# A nanobody against a Massilia DUF4936 protein

A tyrosine on one of the target's helices marked this site, with a methionine and an isoleucine beside it and acidic residues on either flank. The target was a DUF4936 family protein from Massilia, possibly a single domain of it, and the binder was a nanobody (VHH). Nothing here was measured: every structure and every outcome was computed.

Target sequence: MFDLYVYYKVRDENADALEMYLRIMQAEVGAATGVYGEIRHRPESKDGLRTWMEIYPGAGEGFEAALKAAVQEAGILPLIEDARHAEVFVEPEPCA

Starting nanobody: QVQLVESGGGLAKPGGSLRLSCVATGTISPIKSMGWYRQAPGKDRELVAEIKFNQPPKYADSVKGRFTISRDDAKNAVYLQMSDLKSEDTAVYYCNIRTYTLTGRTVDRDSYWGQGTRVTVSS

Co-folded model of the target and the binder:
């Protein structure tokens, strides 16, 4: 079990369309996997670009493959400026 | 509500061309796909061409290389350019638009159909 963070840049003119289709995609992935994502972005835009963050808490085995397929089906890749950057986080190990 | 206005059908000779148009009005929900189906006399309605948001078009095998689907998202319109028409293409052509509606975490899907436009290909 891990938390998945995905970030990328979005042009301001694509923000409304991206949010609409991204929220639909996250709802469908949530229904299929039980992992419901959240969306955040930085409060500032620089040169018409803003950093967006998708947050998927409590992801399990196979979630990254499921998300990759859902992203392609949703058609959102042309709405982002660069590649999706993914980072995995886990809870620190307790003292066993 | 979504209303679809189809146009462009009619009579053509074999080898001829027609361009079908479909314009959606009242659409406020995200569009999943736009497409064309056809129903020949005595046959079931079949998919001709479909184009999903930001994805390449999909065609029935019988029309590949002869028909081209395109969409104009600014106008909420979908078009079917039909070339090298054959008698087997004679049918009523229906525009189809599928939409999403997101309520909280629930995604509902709706499908809207035009009233149909007749295409007749005969010598």
């Amino acid at each position: 079990m891990f938390d998945l963070y995905v970030y990328y840049k979005v042009r301001d003119e694509n923000a409304d369309a991206l949010e609409m289709y991204l929220r639909i995609m996250q709802a469908e992935v949530g229904a299929a996997t039980g992992v419901y994502g959240e969306i955040r972005h930085r409060p500032e835009s620089k040169d018409g670009l803003r950093t967006w963050m998708e947050i998927y808490p409590g992801a399990g085995e196979g979630f990254e493959a499921a998300l990759k397929a859902a992203v392609q089906e949703a058609g959102i890749l042309p709405l982002i400026e660069d590649a999706r950057h993914a980072e995995v986080f886990v809870e620190p190990e307790p003292c066993a | 509500q979504v209303q679809l206005v189809e146009s462009g059908g009619g009579l053509a000779k074999p080898g001829g061309s027609l361009r079908l148009s479909c314009v959606a009005t009242g659409t406020i929900s995200p569009i999943k796909s736009m497409g064309w189906y056809r129903q020949a006399p005595g046959k079931d309605r079949e998919l001709v061409a479909e184009i999903k948001f930001n994805q390449p078009p999909k065609y029935a095998d019988s029309v590949k290389g002869r028909f081209t689907i395109s969409r104009d998202d600014a106008k909420n319109a979908v078009y079917l350019q039909m070339s090298d028409l054959k008698s087997e293409d004679t049918a009523v052509y229906y525009c189809n638009i599928r939409t999403y509606t997101l309520t909280g975490r629930t995604v509902d899907r709706d499908s809207y159909w035009g009233q149909g436009t007749r295409v007749t290909v005969s010598s």

Residues are numbered sequentially along each chain, without an antibody numbering scheme. At the start, the nanobody's CDR1 lay against target M20, Y21 and I24. CDR2 reached target Y21 and the stretch from E73 to L79, while CDR3 covered target R23, I24, E28 and Y36. Each variant was built on the best design so far, called the reference, and compared with it.

## 1. R98Q and V107A

With R98Q and V107A, both in CDR3, the nanobody was a better predicted binder. V107 had rested against target I24 and E28, whereas the smaller alanine only grazed I24, A27 and E28. Position 98 made no lasting contact as either residue. Elsewhere, binder Q55 gained a hydrogen bond to the backbone of target Q72. Less bulk at 107 may have let the nanobody settle differently, but neither swap was tested alone. This variant became the reference.

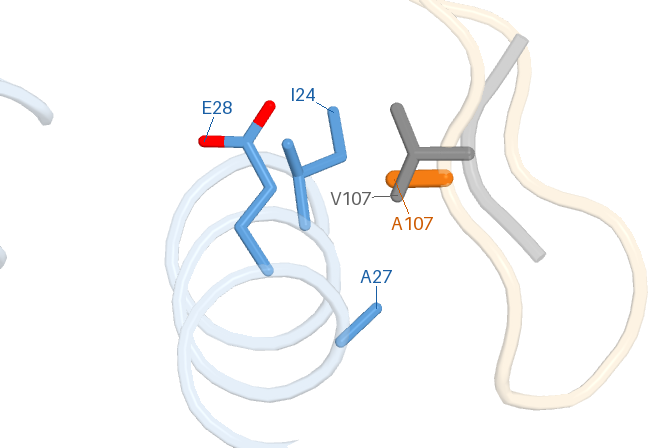
V107A near target I24, A27 and E28, with the old side chain in gray, the new one in orange and target residues in blue. These views use one predicted model apiece and draw its polar contacts as dashes; the text counts only contacts that most of the models share.

## 2. P30V, K32Y, F53L and R109H

Combining P30V, K32Y, F53L and R109H made the nanobody far less likely to bind, by the model, and it could no longer be placed reliably. In the reference, binder P30 sat against target M20, Y21 and I24, and binder F53 against target Y21, G75 and L79. Binder K32 and R109 formed salt bridges with target E73 and E28, respectively. Tyrosine is uncharged and histidine mostly so, which suggests that both charge pairs were lost just as the nonpolar contacts were reshaped.

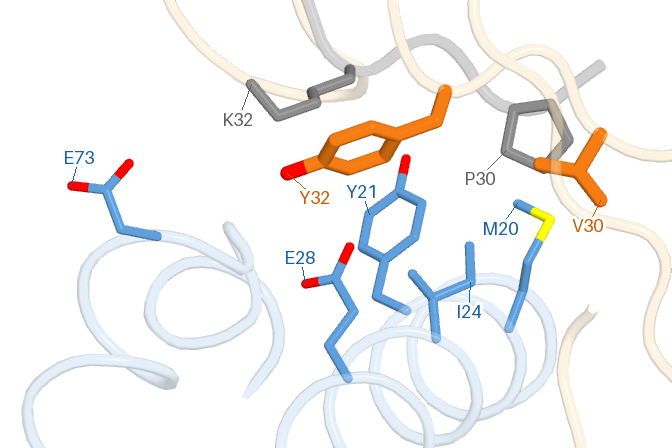
P30V and K32Y with target M20, Y21, I24, E28 and E73.

## 3. S29G, F53P, T103R and R109G

After S29G, F53P, T103R and R109G, the modelled interaction was much weaker, with no dependable pose. Binder S29 and T103 had no persistent hold on the target, so the other swaps were the likelier causes. Proline at 53 lacks the reach of the ring that met target Y21, G75 and L79, and glycine at 109 offers nothing to target E28.

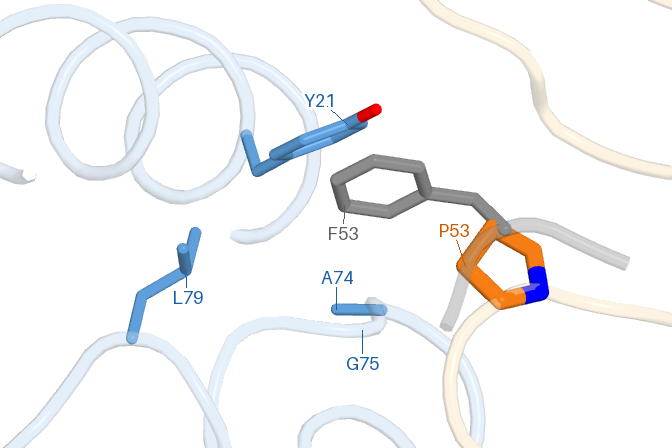
F53P beside target Y21, A74, G75 and L79.

## 4. P56G

The single swap P56G in CDR2 made the nanobody more likely to bind, by the model. Neither residue touched the target steadily, so the contacts did not explain the gain. Glycine allows backbone angles that proline forbids, and it may have eased the fit of the adjoining binder residues K52 to Q55, which did meet the target. P56G was carried into the new reference.

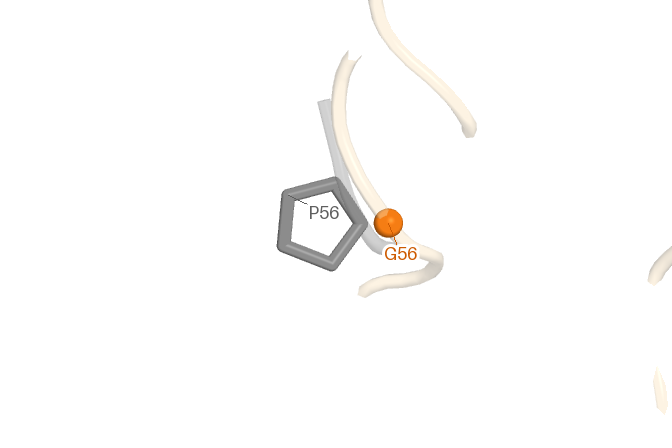
P56G, with no target residue close enough to be drawn.

## 5. I28L

I28L in CDR1 left the modelled interaction about as strong as before. Neither side chain made a lasting target contact, and the two are alike in size and hydrophobicity, so the target probably met much the same surface. The swap was not adopted from this variant.

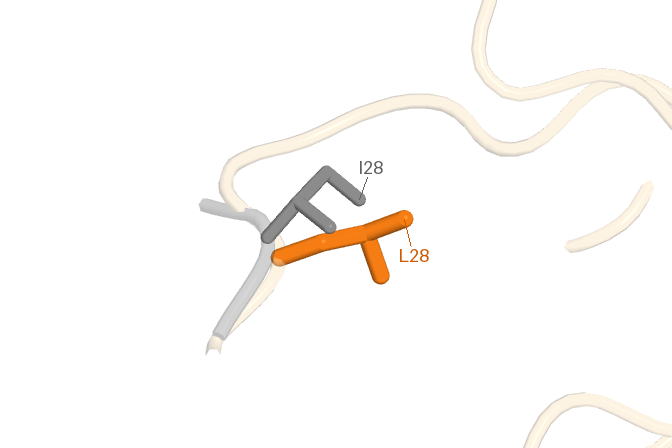
I28L, with no target residue near enough to be shown.

## 6. I31P and R105F

The variant carrying I31P and R105F was a poorer predicted binder, and it docked differently. The backbone of binder I31 had been hydrogen-bonded to target Y21, but P31 merely brushed target P78. Binder R105 had lain against target Y36, whereas F105 sat among target F2, L4, E64, L67 and V88. The new ring may have favored this other, largely hydrophobic patch, or proline may have unsettled CDR1. The reference was kept.

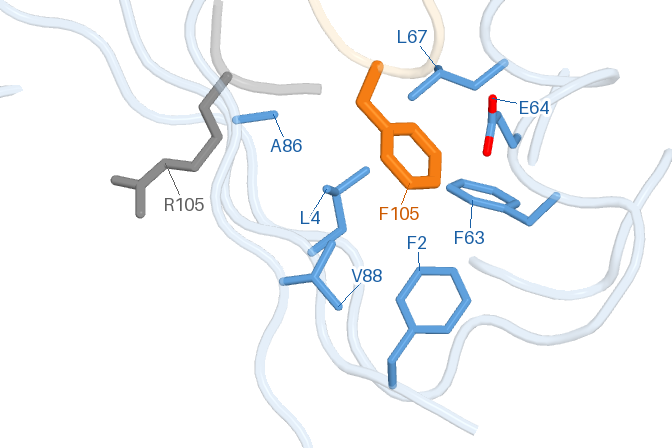
R105F with target F2, L4, F63, E64, L67, A86 and V88, the old binder laid onto the new pose.

## 7. P30I, F53Y, Y100L and A107G

P30I, F53Y, Y100L and A107G together weakened the modelled interaction sharply and left its geometry uncertain. All the replaced residues had touched target Y21 or I24: binder P30 and Y100 met both, F53 met Y21, and A107 met I24. The swaps added bulk at 30, put a hydroxyl on the ring at 53, and removed a ring at 100 and a methyl at 107. This patch may depend on a close match of shape as well as on hydrophobicity.

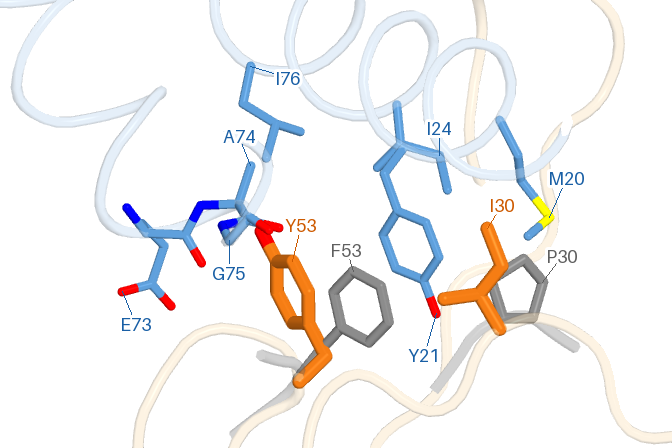
F53Y and P30I with target M20, Y21, I24, E73, A74, G75 and I76, the variant laid onto the earlier design's pose.

## 8. Y100F, R105W, T106F and A107Q

Changing CDR3 with Y100F, R105W, T106F and A107Q gave a far poorer predicted binder, for which no trustworthy complex emerged. Binder Y100 and A107 had adjoined target I24, R105 had rested on target Y36, and T106 had skimmed target A27. Y100F removed only a hydroxyl, while the other swaps put bulkier groups at consecutive positions. Crowding against the target helix was a plausible cause, though it was not isolated.

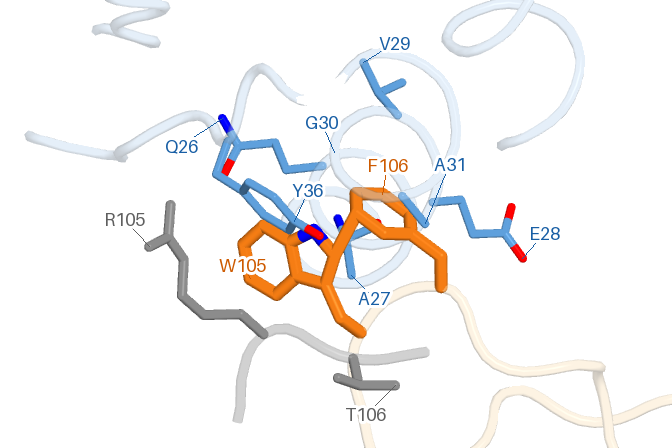
R105W and T106F with target Q26, A27, E28, V29, G30, A31 and Y36, the variant laid onto the earlier design's pose.

## 9. T106V

With T106V in CDR3, the nanobody was about as likely to bind as the reference, by the model. Threonine and valine have nearly the same shape, and each only grazed target A27. The hydroxyl apparently mattered little at this edge of the interface. The reference retained threonine.

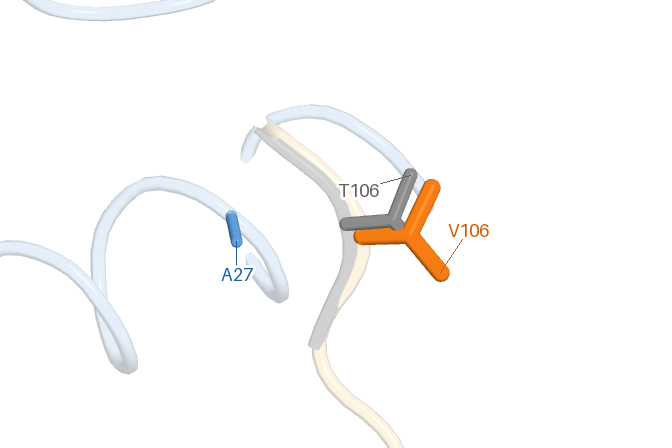
T106V next to target A27.

## 10. F53I, Y100R, L102V and R105S

The swaps F53I, Y100R, L102V and R105S yielded a much poorer predicted binder that had no well-defined position on the target. Binder F53 and Y100 both lost the rings that had met target Y21, and arginine brought a charge to the nonpolar surface around target I24. Valine shortened the side chain at 102 that had reached target R23 and I24, and serine was probably too short to reach target Y36. Any of these could have contributed.

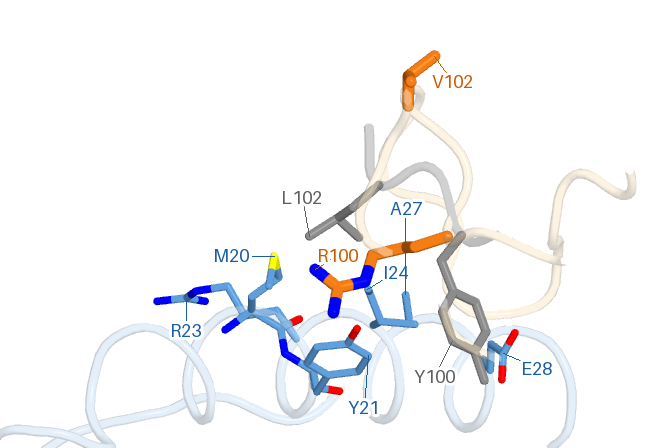
Y100R and L102V with target M20, Y21, R23, I24, A27 and E28, the variant laid onto the earlier design's pose.

## 11. I31P and Q55M

Pairing I31P with Q55M made the modelled interaction far weaker. Binder P31 kept the backbone hydrogen bond to target Y21, presumably through its carbonyl, since proline has no amide hydrogen. Binder M55 leaned on target E73 in place of glutamine's hydrogen bond to the target Q72 backbone.

The neighbors in CDR1 suffered too: binder P30 came away from target Y21 and I24, and binder K32 lost its salt bridge to target E73. A new hydrogen bond from binder Y100 to target E28 did not compensate. Proline may have distorted CDR1, which would also fit variant 6, but it was never tested alone.

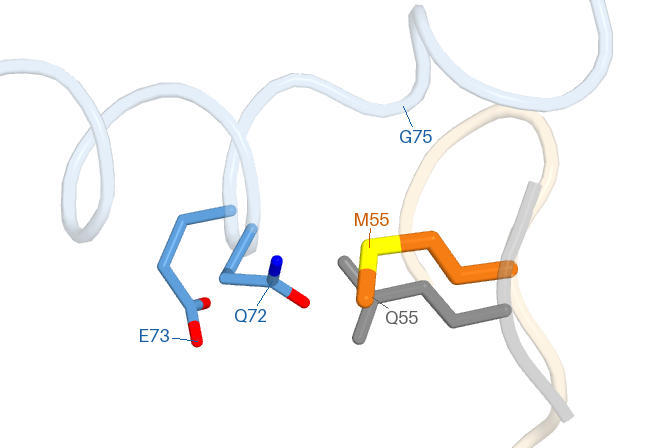
Q55M beside target Q72, E73 and G75.

## 12. A107F and R109G

A107F and R109G in CDR3 left the nanobody much less likely to bind, by the model, and without a credible pose. A large ring replaced the methyl that had fitted against target I24, and glycine removed the partner of target E28. Crowding, the missing salt bridge or both could have been responsible.

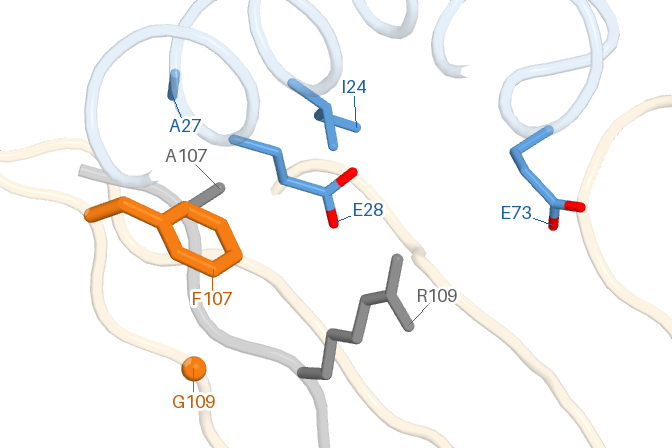
A107F and R109G with target I24, A27, E28 and E73.

## 13. F53G and L102I

With F53G and L102I, the predicted binder was far poorer, and the model could not settle on a complex. Isoleucine only moved a branch in the side chain at 102, next to target R23 and I24. Glycine removed the whole ring that had met target Y21, G75 and L79, making F53G the stronger suspect.

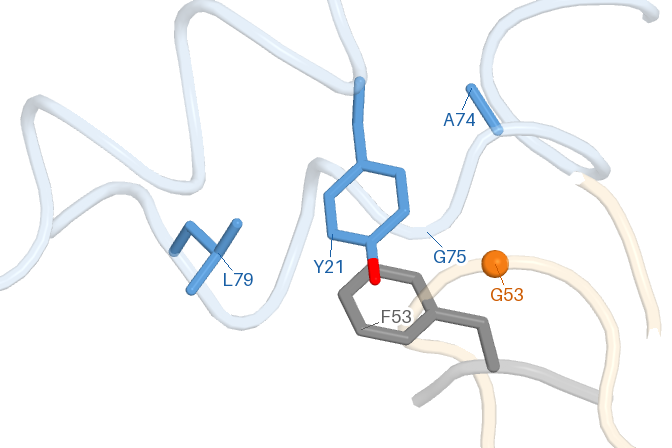
F53G near target Y21, A74, G75 and L79.

## 14. K52N and N54G

The CDR2 swaps K52N and N54G greatly weakened the modelled interaction, and no reliable pose remained. Binder K52 had formed a salt bridge with target E73, which neutral asparagine cannot do. Binder N54 had hydrogen-bonded to the backbone of target G75 and nestled against G75 and P78. Since F53 was untouched, its ring was apparently not enough without these polar neighbors.

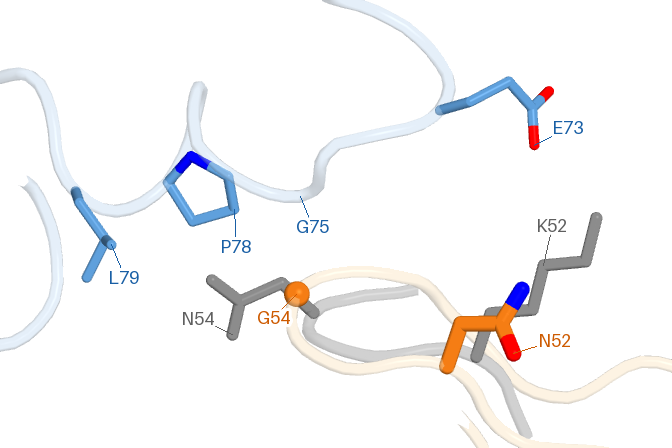
N54G and K52N with target E73, G75, P78 and L79.

## 15. I31A, F53M, N54E and L102T

A nanobody bearing I31A, F53M, N54E and L102T was far less likely to bind, by the model, and its placement was uncertain. Alanine could in principle keep the backbone bond from position 31 to target Y21. Methionine, however, lacks the flat face of binder F53, and glutamate at 54 cannot donate a side-chain hydrogen bond to the target backbone at G75. Threonine at 102 offered target I24 less nonpolar surface. The effects could not be separated.

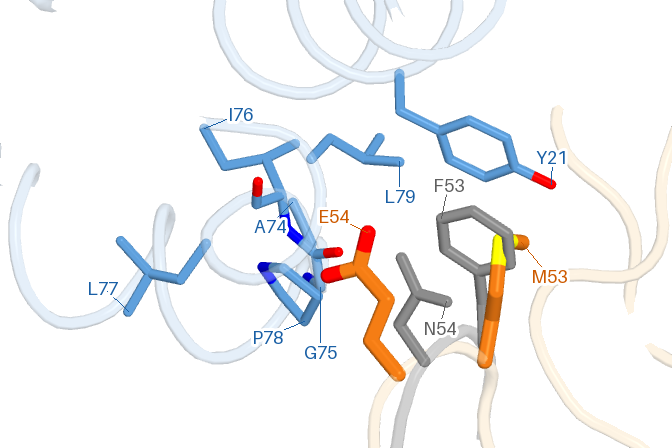
F53M and N54E with target Y21, A74, G75, I76, L77, P78 and L79, the variant laid onto the earlier design's pose.

## 16. I28L, S29G, K32R and S111N

I28L, S29G and K32R in CDR1, together with S111N in CDR3, made the modelled interaction stronger. Binder R32 preserved the salt bridge that lysine had made with target E73, and the other positions had no lasting target contact before or after. Arginine's broad guanidinium group may have suited this glutamate, or glycine may have relaxed CDR1, but the contacts did not show which. I28L alone had made little difference earlier. All four swaps entered the new reference.

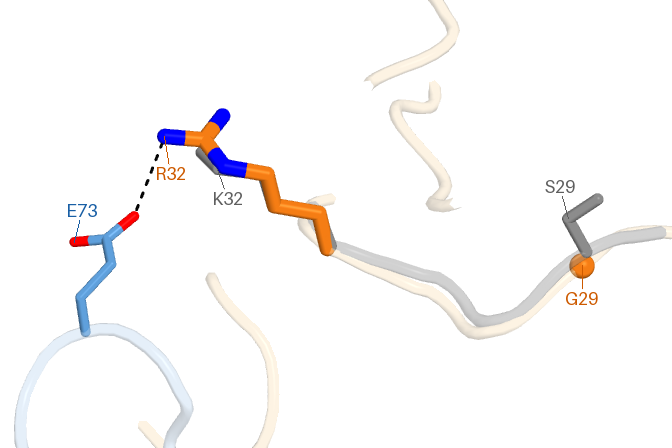
K32R and S29G, with target E73 drawn.

## 17. R109K

R109K in CDR3 produced a poorer predicted binder. Lysine still formed the salt bridge with target E28, so no lost contact accounted for the result. Arginine reaches farther and can engage both oxygens of a carboxylate, which may have given it the better fit. R109 was retained.

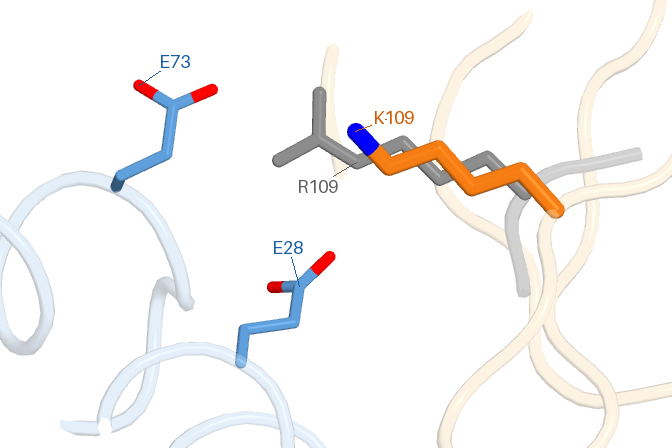
R109K with target E28 and E73.

## The best design and what the target favored

Variant 16 was the best overall, a far better predicted binder than the starting nanobody, with a confidently modelled interface. It carried I28L, S29G, K32R, P56G, R98Q, V107A and S111N.

Final nanobody: QVQLVESGGGLAKPGGSLRLSCVATGTLGPIRSMGWYRQAPGKDRELVAEIKFNQGPKYADSVKGRFTISRDDAKNAVYLQMSDLKSEDTAVYYCNIQTYTLTGRTADRDNYWGQGTRVTVSS

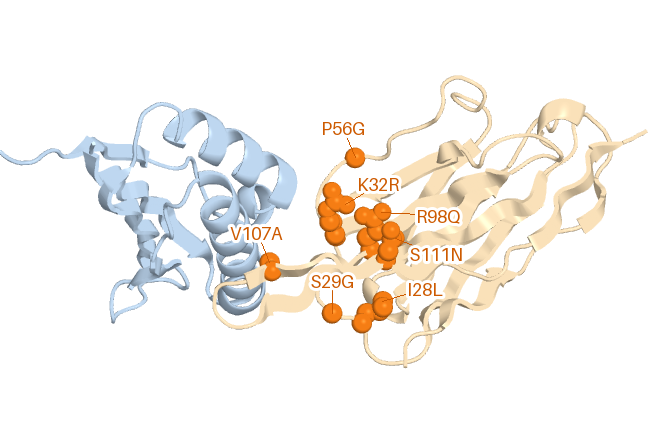
The whole final complex, with the target in pale blue, the binder in pale orange and side chains that differ from the start as orange spheres.

The predictions favored a close nonpolar fit around target Y21 and I24, supplied by binder P30, F53, Y100 and L102, with a small alanine at 107. Every variant that replaced F53 lost its pose, although each also carried other swaps.

Around that core, they favored positive charges facing the target's glutamates: binder R32 and K52 for E73, and R109 for E28, where arginine outperformed lysine. The best design also kept hydrogen bonds from binder N54 and Q55 to the target backbone at G75, Q72 and E73, along with the backbone bond from binder I31 to target Y21 and the contact of binder R105 with target Y36. Just outside the interface, glycine was favored over proline at binder position 56.

The predictions argued against combinations that removed the salt bridges, put proline at 31, added bulk at 105 to 107 or reshaped several core side chains at once.